Binder variants against Rickettsia prowazekii RP505

This site on RP505, an uncharacterized protein from Rickettsia prowazekii, mixes hydrophobic helical surfaces with arginines, histidines and acidic residues. A binder has to cover the nonpolar patches while leaving the nearby charges either solvated or paired.

The target sequence, which may be one domain of the protein: MINTNNYRIIAKRVISSATSALETLSNNIPSDFNRIIEFLLSFKGRIILTGIGKSGYIARKIAASFSSTGMPSFYLHPAEASHGDLGMITRNDLVMMLSNSGETKELFNIIEYCNNSSIKIAAMTMNKNSTLAKRSDFLLKIPECQEASLIGTPTISSLIMLSLGDAIMTVIHEERGFTRDDFKIYHPGGTIGANLTKIKNIMRSGDEIPLVYEDTSFTETIIIMNKKRLGCTLVTDKEQNLIGIITDGDLRRNIHDQIHLKTASSIMTKNPHYISSEIFAQEALNLMKAKNITNIPIVDDNIIIGIIHIHDLLSMGVS

The starting 63-residue minibinder: KVTEEEYEKAWEILKRLLYEFGSEYFPKPDYEDYYGYTEEEKKERRKLRDKLFSILEKIKEEE

Predicted complex (target, then binder):
């Protein structure tokens, strides 16, 4: 005979274990908590969150929360931290890394890059003696907990990390005096409203779009990139079809002797991703994050009608 | 008339902007605060930028 009351007993055990873990966190706020709060209050850069698997989902949620309160933030997937992708991270960013063990191998390339580039790391981990903890500037040590699942699936540790992220956000919010009225000013219609805004209503258009032809000289290409201030330019053929994009990364990869003799087409990345003006801002942000792109052209009916930078979306609170 | 030395200087300045300042783009002034540049770094970056583009405009006129 199956005891159906066992379902509720199991559920209560899982929830009670979570309550106990959160109480332990509340009684043992990480010793670096004040240090990271003080850093973030004076901080003008971006907060980049990373983690893998379940920790990756928590990192995504924390990044969304930070963005909605005026702290520009986004998630970076560790497996996409390969050649070129790490160049998105600058010395004025903070990278917050979530790893229960502190030994997640997928994070090691990012840790090494940050250490070599003097980019600050905040670790959220159970293990103060881990590789991540030892190589971080801030340690948010979370309490060791036994997961509620018998197979050790991250359950309770995910709640602990989420709660600490929300605590950081809330403390910053209260210390800055950020009000609901301030939130409405920066996010008309709230986070849902920003996410449901169509790209055509927020894209850069007209002469804000950096454009060159495929035969435009390298010199004029740099001049256009400077004038438009997006760190990129779109490349068209004679018929004004989008054929390429040139970014600062493309410049770094191609800057050699004789580059002044080259044209836009010889240094561009061919066949760039683009989006329709009719998609929602949330969809655009999801695509840009998934493909690791910072600028994306908007093309309707084979006509370039706009361009958007990822920070245009993030500063509006799109998540 | 643009000299060979001016060409070389322009490309060295561009390399410095691309590698030393993380110049993925030349942002509006509020983006400079976002990257956390000091006031001295902002001034040096702008000086290098202005010098670069004065040379580049001369090069463009000769092209």

All structures here are computed, and each binding effect is a prediction drawn from them rather than a measurement.

Initially, binder helix 1 lies against target F218, L251 and I255, and helix 3 covers target T219, I222 and I223. Between them, a loop meets target D248 and helix 2 reaches target H311. Each step mutates the running best binder, and its mutations carry forward only where stated.

1. L18S and E57V alter a leucine packed against target D248, L251, R252 and I255, and a glutamate grazing target I223 and K227. The variant is predicted to bind far more weakly. It cannot be placed reliably on the target, so the reason is uncertain, though losing the leucine's nonpolar bulk is plausible.

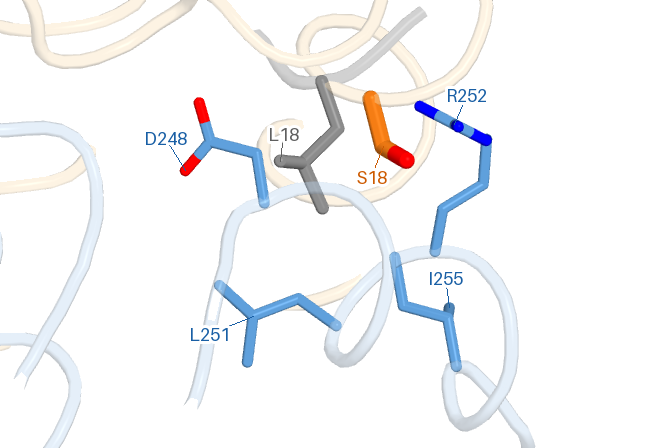
L18S beside target D248, L251, R252 and I255, with the old side chain gray, the new one orange and target residues blue. These views use one predicted model apiece and draw its polar contacts as dashes; the text counts only contacts that most of the models share.

2. L18F changes that same leucine, Y25L a residue whose backbone hydrogen-bonds to target D248, and K60M a lysine against target E220 and I223. Predicted binding is about unchanged. The pose shifts and L25 only brushes D248, but F18 still covers target L251 and I255, suggesting that this patch accepts another large hydrophobe.

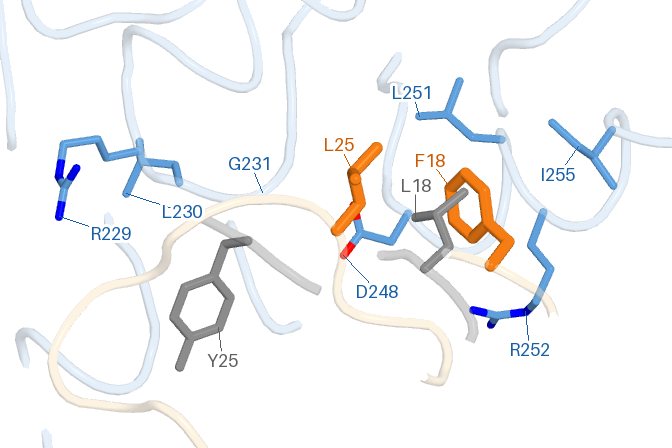
L18F and Y25L with target D248, L251, R252 and I255.

3. Y7I and Y34L replace tyrosines resting on target H260 and H311, respectively. The pair is predicted to bind about as tightly as the start. I7 loses its contact, while L34 keeps H311 but gives up a backbone hydrogen bond with target G45. Neither ring seems essential.

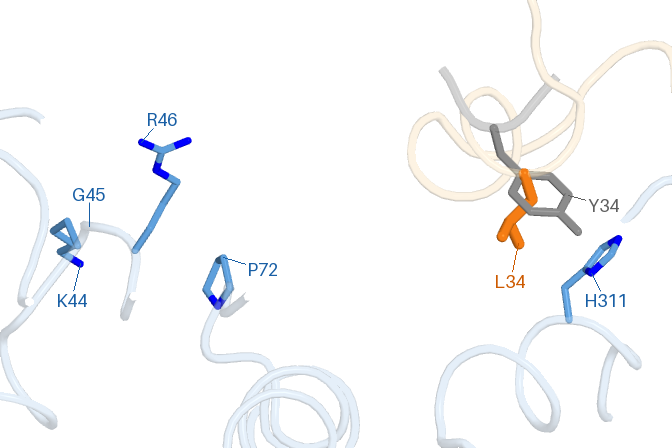
Y34L near target G45 and H311.

4. Y25I and Y35D change the residue hydrogen-bonded to target D248 and a tyrosine contacting target T90 and N92. This design is predicted to bind more tightly and becomes the running best. Neither new side chain makes much contact, but the binder shifts and its F26 gains target G231 and D248. The benefit may be indirect and belongs to the pair.

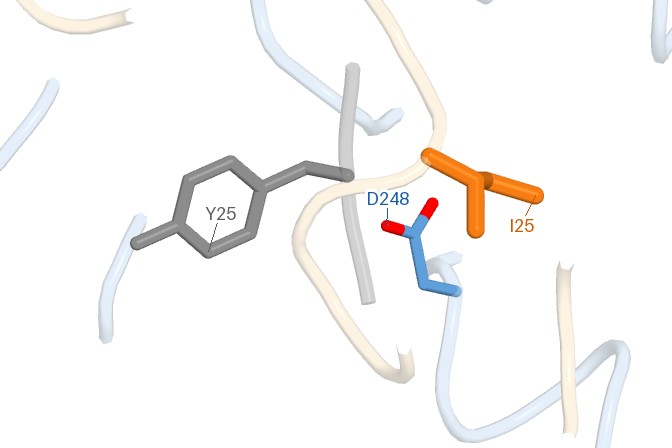
Y25I near target D248, with the old binder overlaid on the new pose.

5. S23G removes a loop side chain lying against target D248. Predicted binding holds level. Glycine only skims target D248 and R252, so the serine contact probably contributes little here.

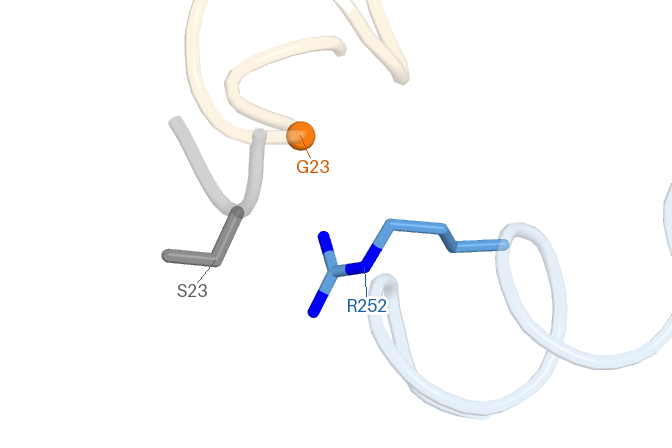
S23G near target R252, with the old binder overlaid on the new pose.

6. F53M replaces a helix 3 ring that covers target I222, I223 and N226. The variant is predicted to bind more tightly, and M53 is carried forward. Methionine keeps only N226, while binder W11 moves onto target F218 and H260 and binder L14 regains target I255. A flexible side chain may let helix 1 seat better.

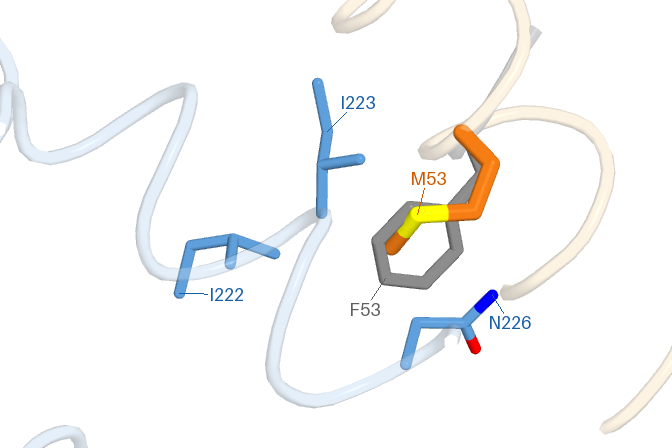
F53M beside target I222, I223 and N226.

7. D35Y restores tyrosine where aspartate has no lasting contact, and E57Y replaces a glutamate now against target I223. Predicted affinity stays about the same. Y35 grazes target H309 and H311, and Y57 keeps I223. A shift in pose adds contacts at binder L18 and removes others at binder F26, perhaps an even trade.

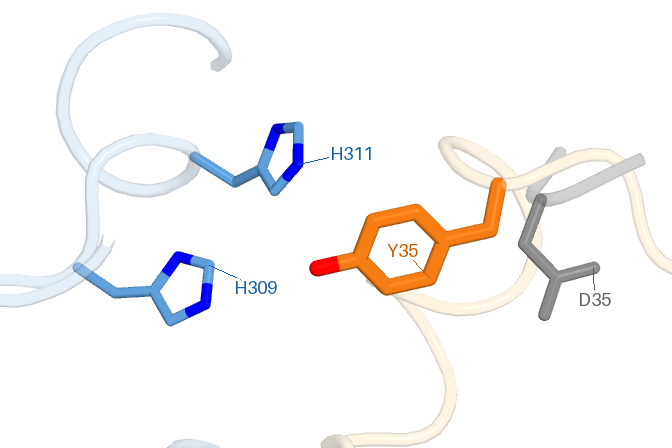
D35Y near target H309 and H311.

8. F26G removes a loop ring nestled among target I222, M225, N226, G231, D248 and L251, while Y31F alters a tyrosine on target H309 and H311. The result is predicted to bind more weakly. F31 retains both histidines, whereas G26 scarcely reaches N226. Lost packing and a looser loop are the likely costs.

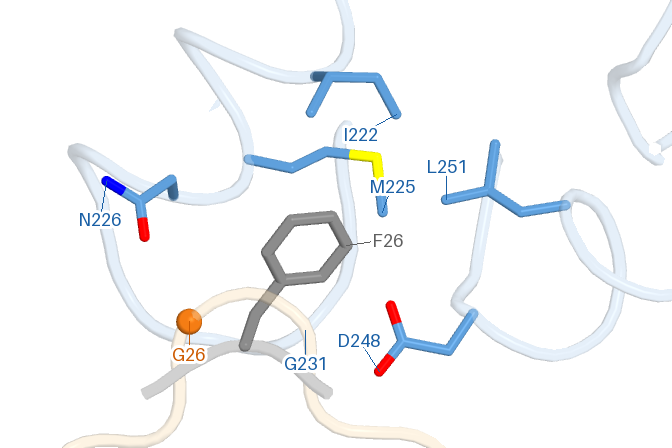
F26G amid target I222, M225, N226 and L251.

9. L18E changes the leucine on target L251, R252 and I255, and E63M the terminal glutamate hydrogen-bonded to target S217. This variant is predicted to bind more weakly. E18 forms a salt bridge with R252 but leaves L251, and M63 loses the hydrogen bond. The ion pair may not repay the cost of putting charge against a nonpolar patch.

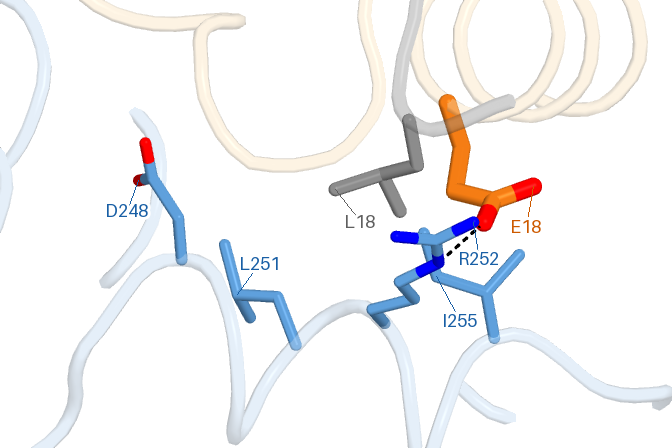
L18E with target D248, L251, R252 and I255.

10. L14F, R49D and K60T replace a leucine on target F218 and I255, an arginine brushing target N226, and a lysine salt-bridged to target E220. The combination is predicted to bind far more weakly. F14 reaches target I222 and L251, D49 stays peripheral, and T60 touches E220 without pairing charges. The lost bridge or crowding by F14 could be responsible, but no mutation is isolated.

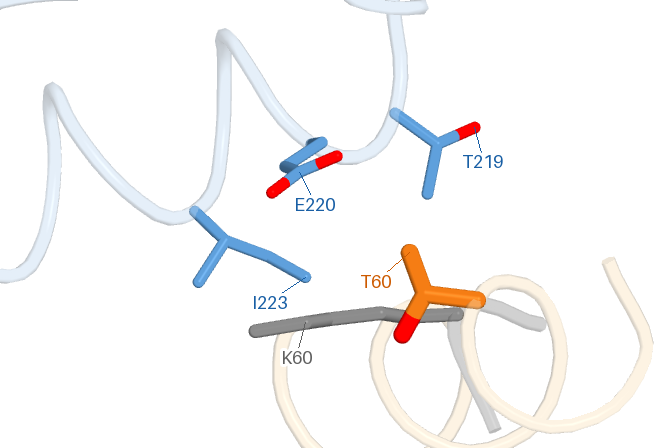
K60T beside target T219, E220 and I223.

11. S23R and R49T alter marginal contacts, the serine's with target D248 and G249 and the arginine's with target N226. The design is predicted to bind more weakly. R23 finds no stable partner, and T49 remains marginal. The binder shifts and its F26 leaves target G231, D248 and L251, possibly with too little gained in return.

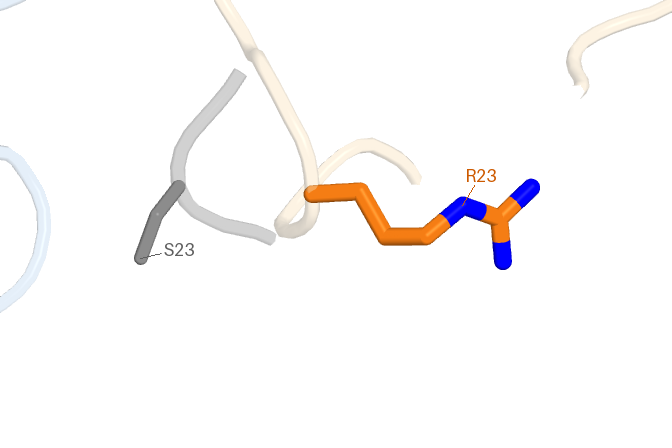
S23R, with the old binder overlaid on the new pose and no target residue near enough to draw.

12. D30E and D35Y change helix 2 aspartates that lack lasting contacts, and E57Y changes the glutamate on target I223. The trio is predicted to bind more tightly and becomes the running best. E30 just reaches target R204, Y35 meets target T90 and H311, and Y57 keeps I223. In the shifted pose, binder F26 loses the same contacts as in step 11, but binder L18 and Y19 gain hydrogen bonds to target R252. Only D30E distinguishes this from step 7, suggesting that the longer acid helps alongside these tyrosines.

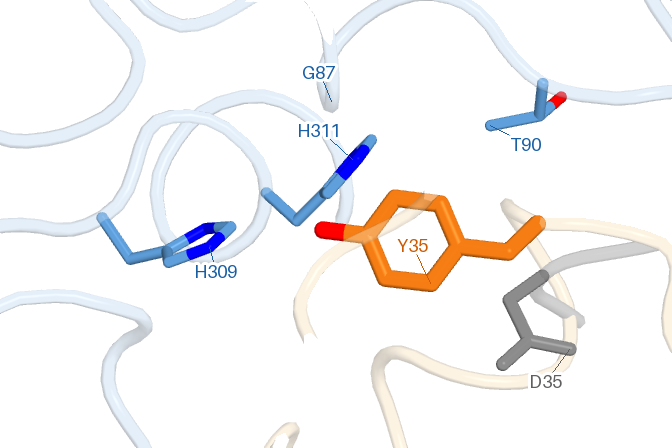
D35Y with target T90, H309 and H311, the old binder overlaid on the new pose.

13. E30D shortens the acid near target R204, and Y31A removes a tyrosine that hydrogen-bonds to target R204 and D312 and rests on target L230, H309 and H311. The pair is predicted to bind more weakly. Neither replacement holds a contact, so helix 2 probably loses an anchor.

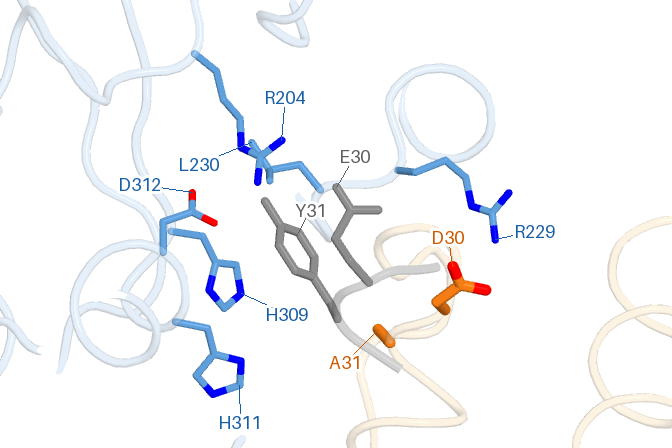
Y31A and E30D with target R204, L230, H309, H311 and D312.

14. S23G removes a serine lightly touching target D248 and R252, among others, and E41D shortens a glutamate salt-bridged to target R91. The variant is predicted to bind more tightly, and both mutations are kept. G23 makes only glancing contact and D41 loses the bridge, so the contacts do not explain the gain. S23G alone is neutral in step 5, but on a different background, which leaves the credit unresolved.

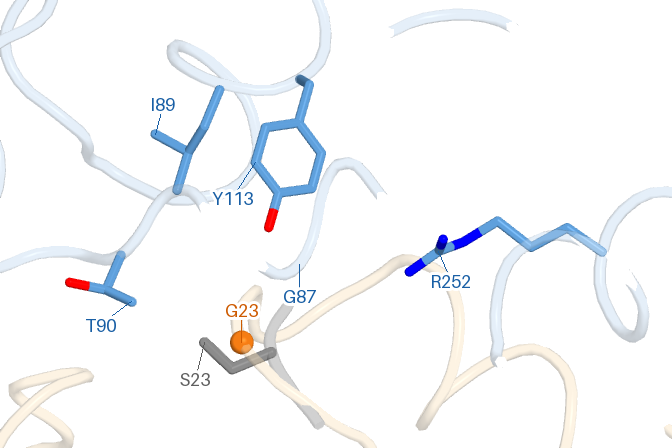
S23G near target G87, I89, Y113 and R252.

15. F26T replaces the ring on target I222, M225 and N226, and D41I an aspartate with no regular partner. This design is predicted to bind more weakly. T26 hydrogen-bonds to N226 and touches target R229, while I41 stays unengaged. As in step 8, uncovering I222 and M225 is the likely penalty.

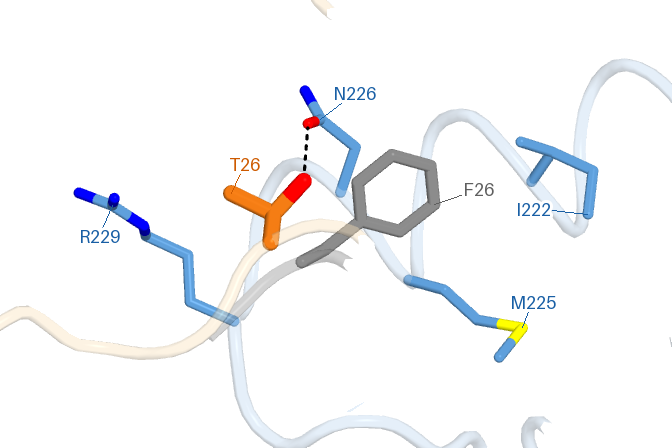
F26T beside target I222, M225, N226 and R229.

16. K28T changes a lysine lying along target R204, R229 and L230, and Y35S a tyrosine now only brushing target H309 and H311. The result is predicted to bind more weakly. T28 hydrogen-bonds to the R229 backbone but lacks the lysine's packing, and S35 loses contact. That packing may outweigh repulsion from R204, although Y35S could also contribute.

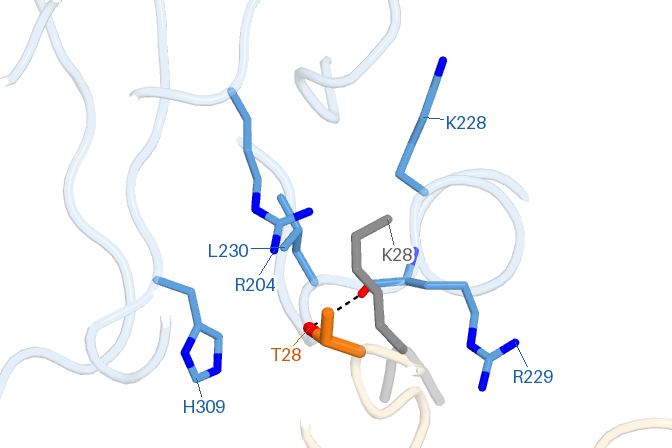
K28T with target R204, R229 and L230.

17. Y31F removes the hydroxyl from the tyrosine hydrogen-bonded to target R204 and D312. Predicted binding is essentially unchanged. F31 loses those bonds and target L230 but stays on target H309 and H311. The ring seems to matter more than the hydroxyl, which also points to F26G as the cost in step 8.

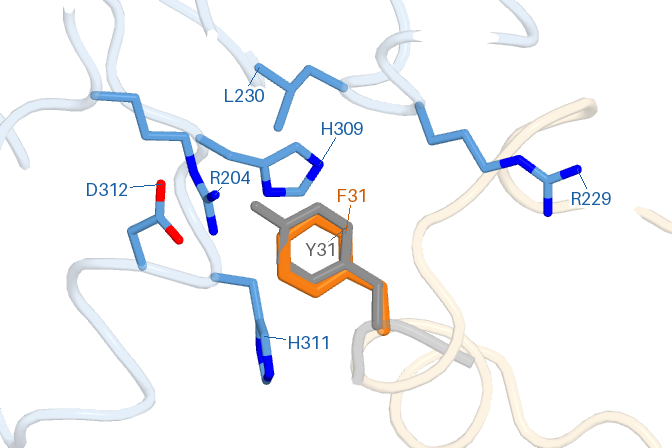
Y31F with target R204, H309, H311 and D312.

The best design overall comes from step 14 and is predicted to bind far more tightly than the start, with a confidently modeled interface. It carries S23G, Y25I, D30E, E41D, F53M and E57Y, with position 35 back at tyrosine.

Its sequence: KVTEEEYEKAWEILKRLLYEFGGEIFPKPEYEDYYGYTEEDKKERRKLRDKLMSILYKIKEEE

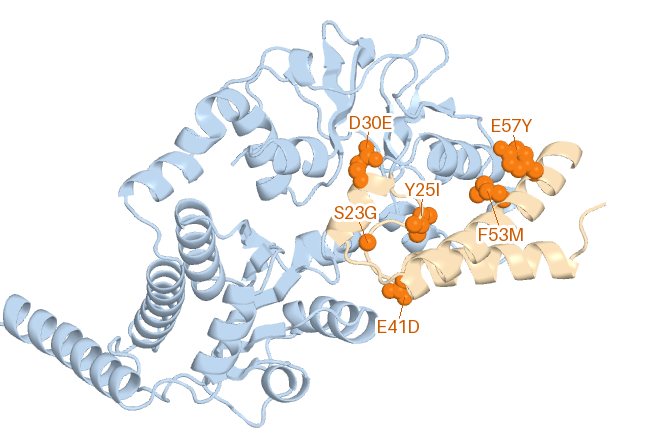
The final complex, with the target pale blue, the binder pale orange and side chains that differ from the start as orange spheres.

The predictions favor a large hydrophobe at binder position 18, against target L251 and R252, and phenylalanine at 26, over target I222 and M225. They also favor an aromatic ring at binder position 31, on target H309 and H311, and methionine over phenylalanine at 53. Binder W11, L14 and L56 supply further nonpolar packing, though none is tested alone. Around this core, long charged side chains appear useful: in the final model, binder E30 pairs with target R204, binder K60 pairs with target E220, and binder K28 lies along target R229 and L230.

The predictions disfavor small or polar replacements at binder positions 18 and 26, even those that add a hydrogen bond or salt bridge. They also argue for caution over shortening 28, 31 or 60, enlarging 14, placing arginine at 23 or replacing R49. These warnings all come from combined mutations, and they are firmest at 18 and 26, where different substitutions agree.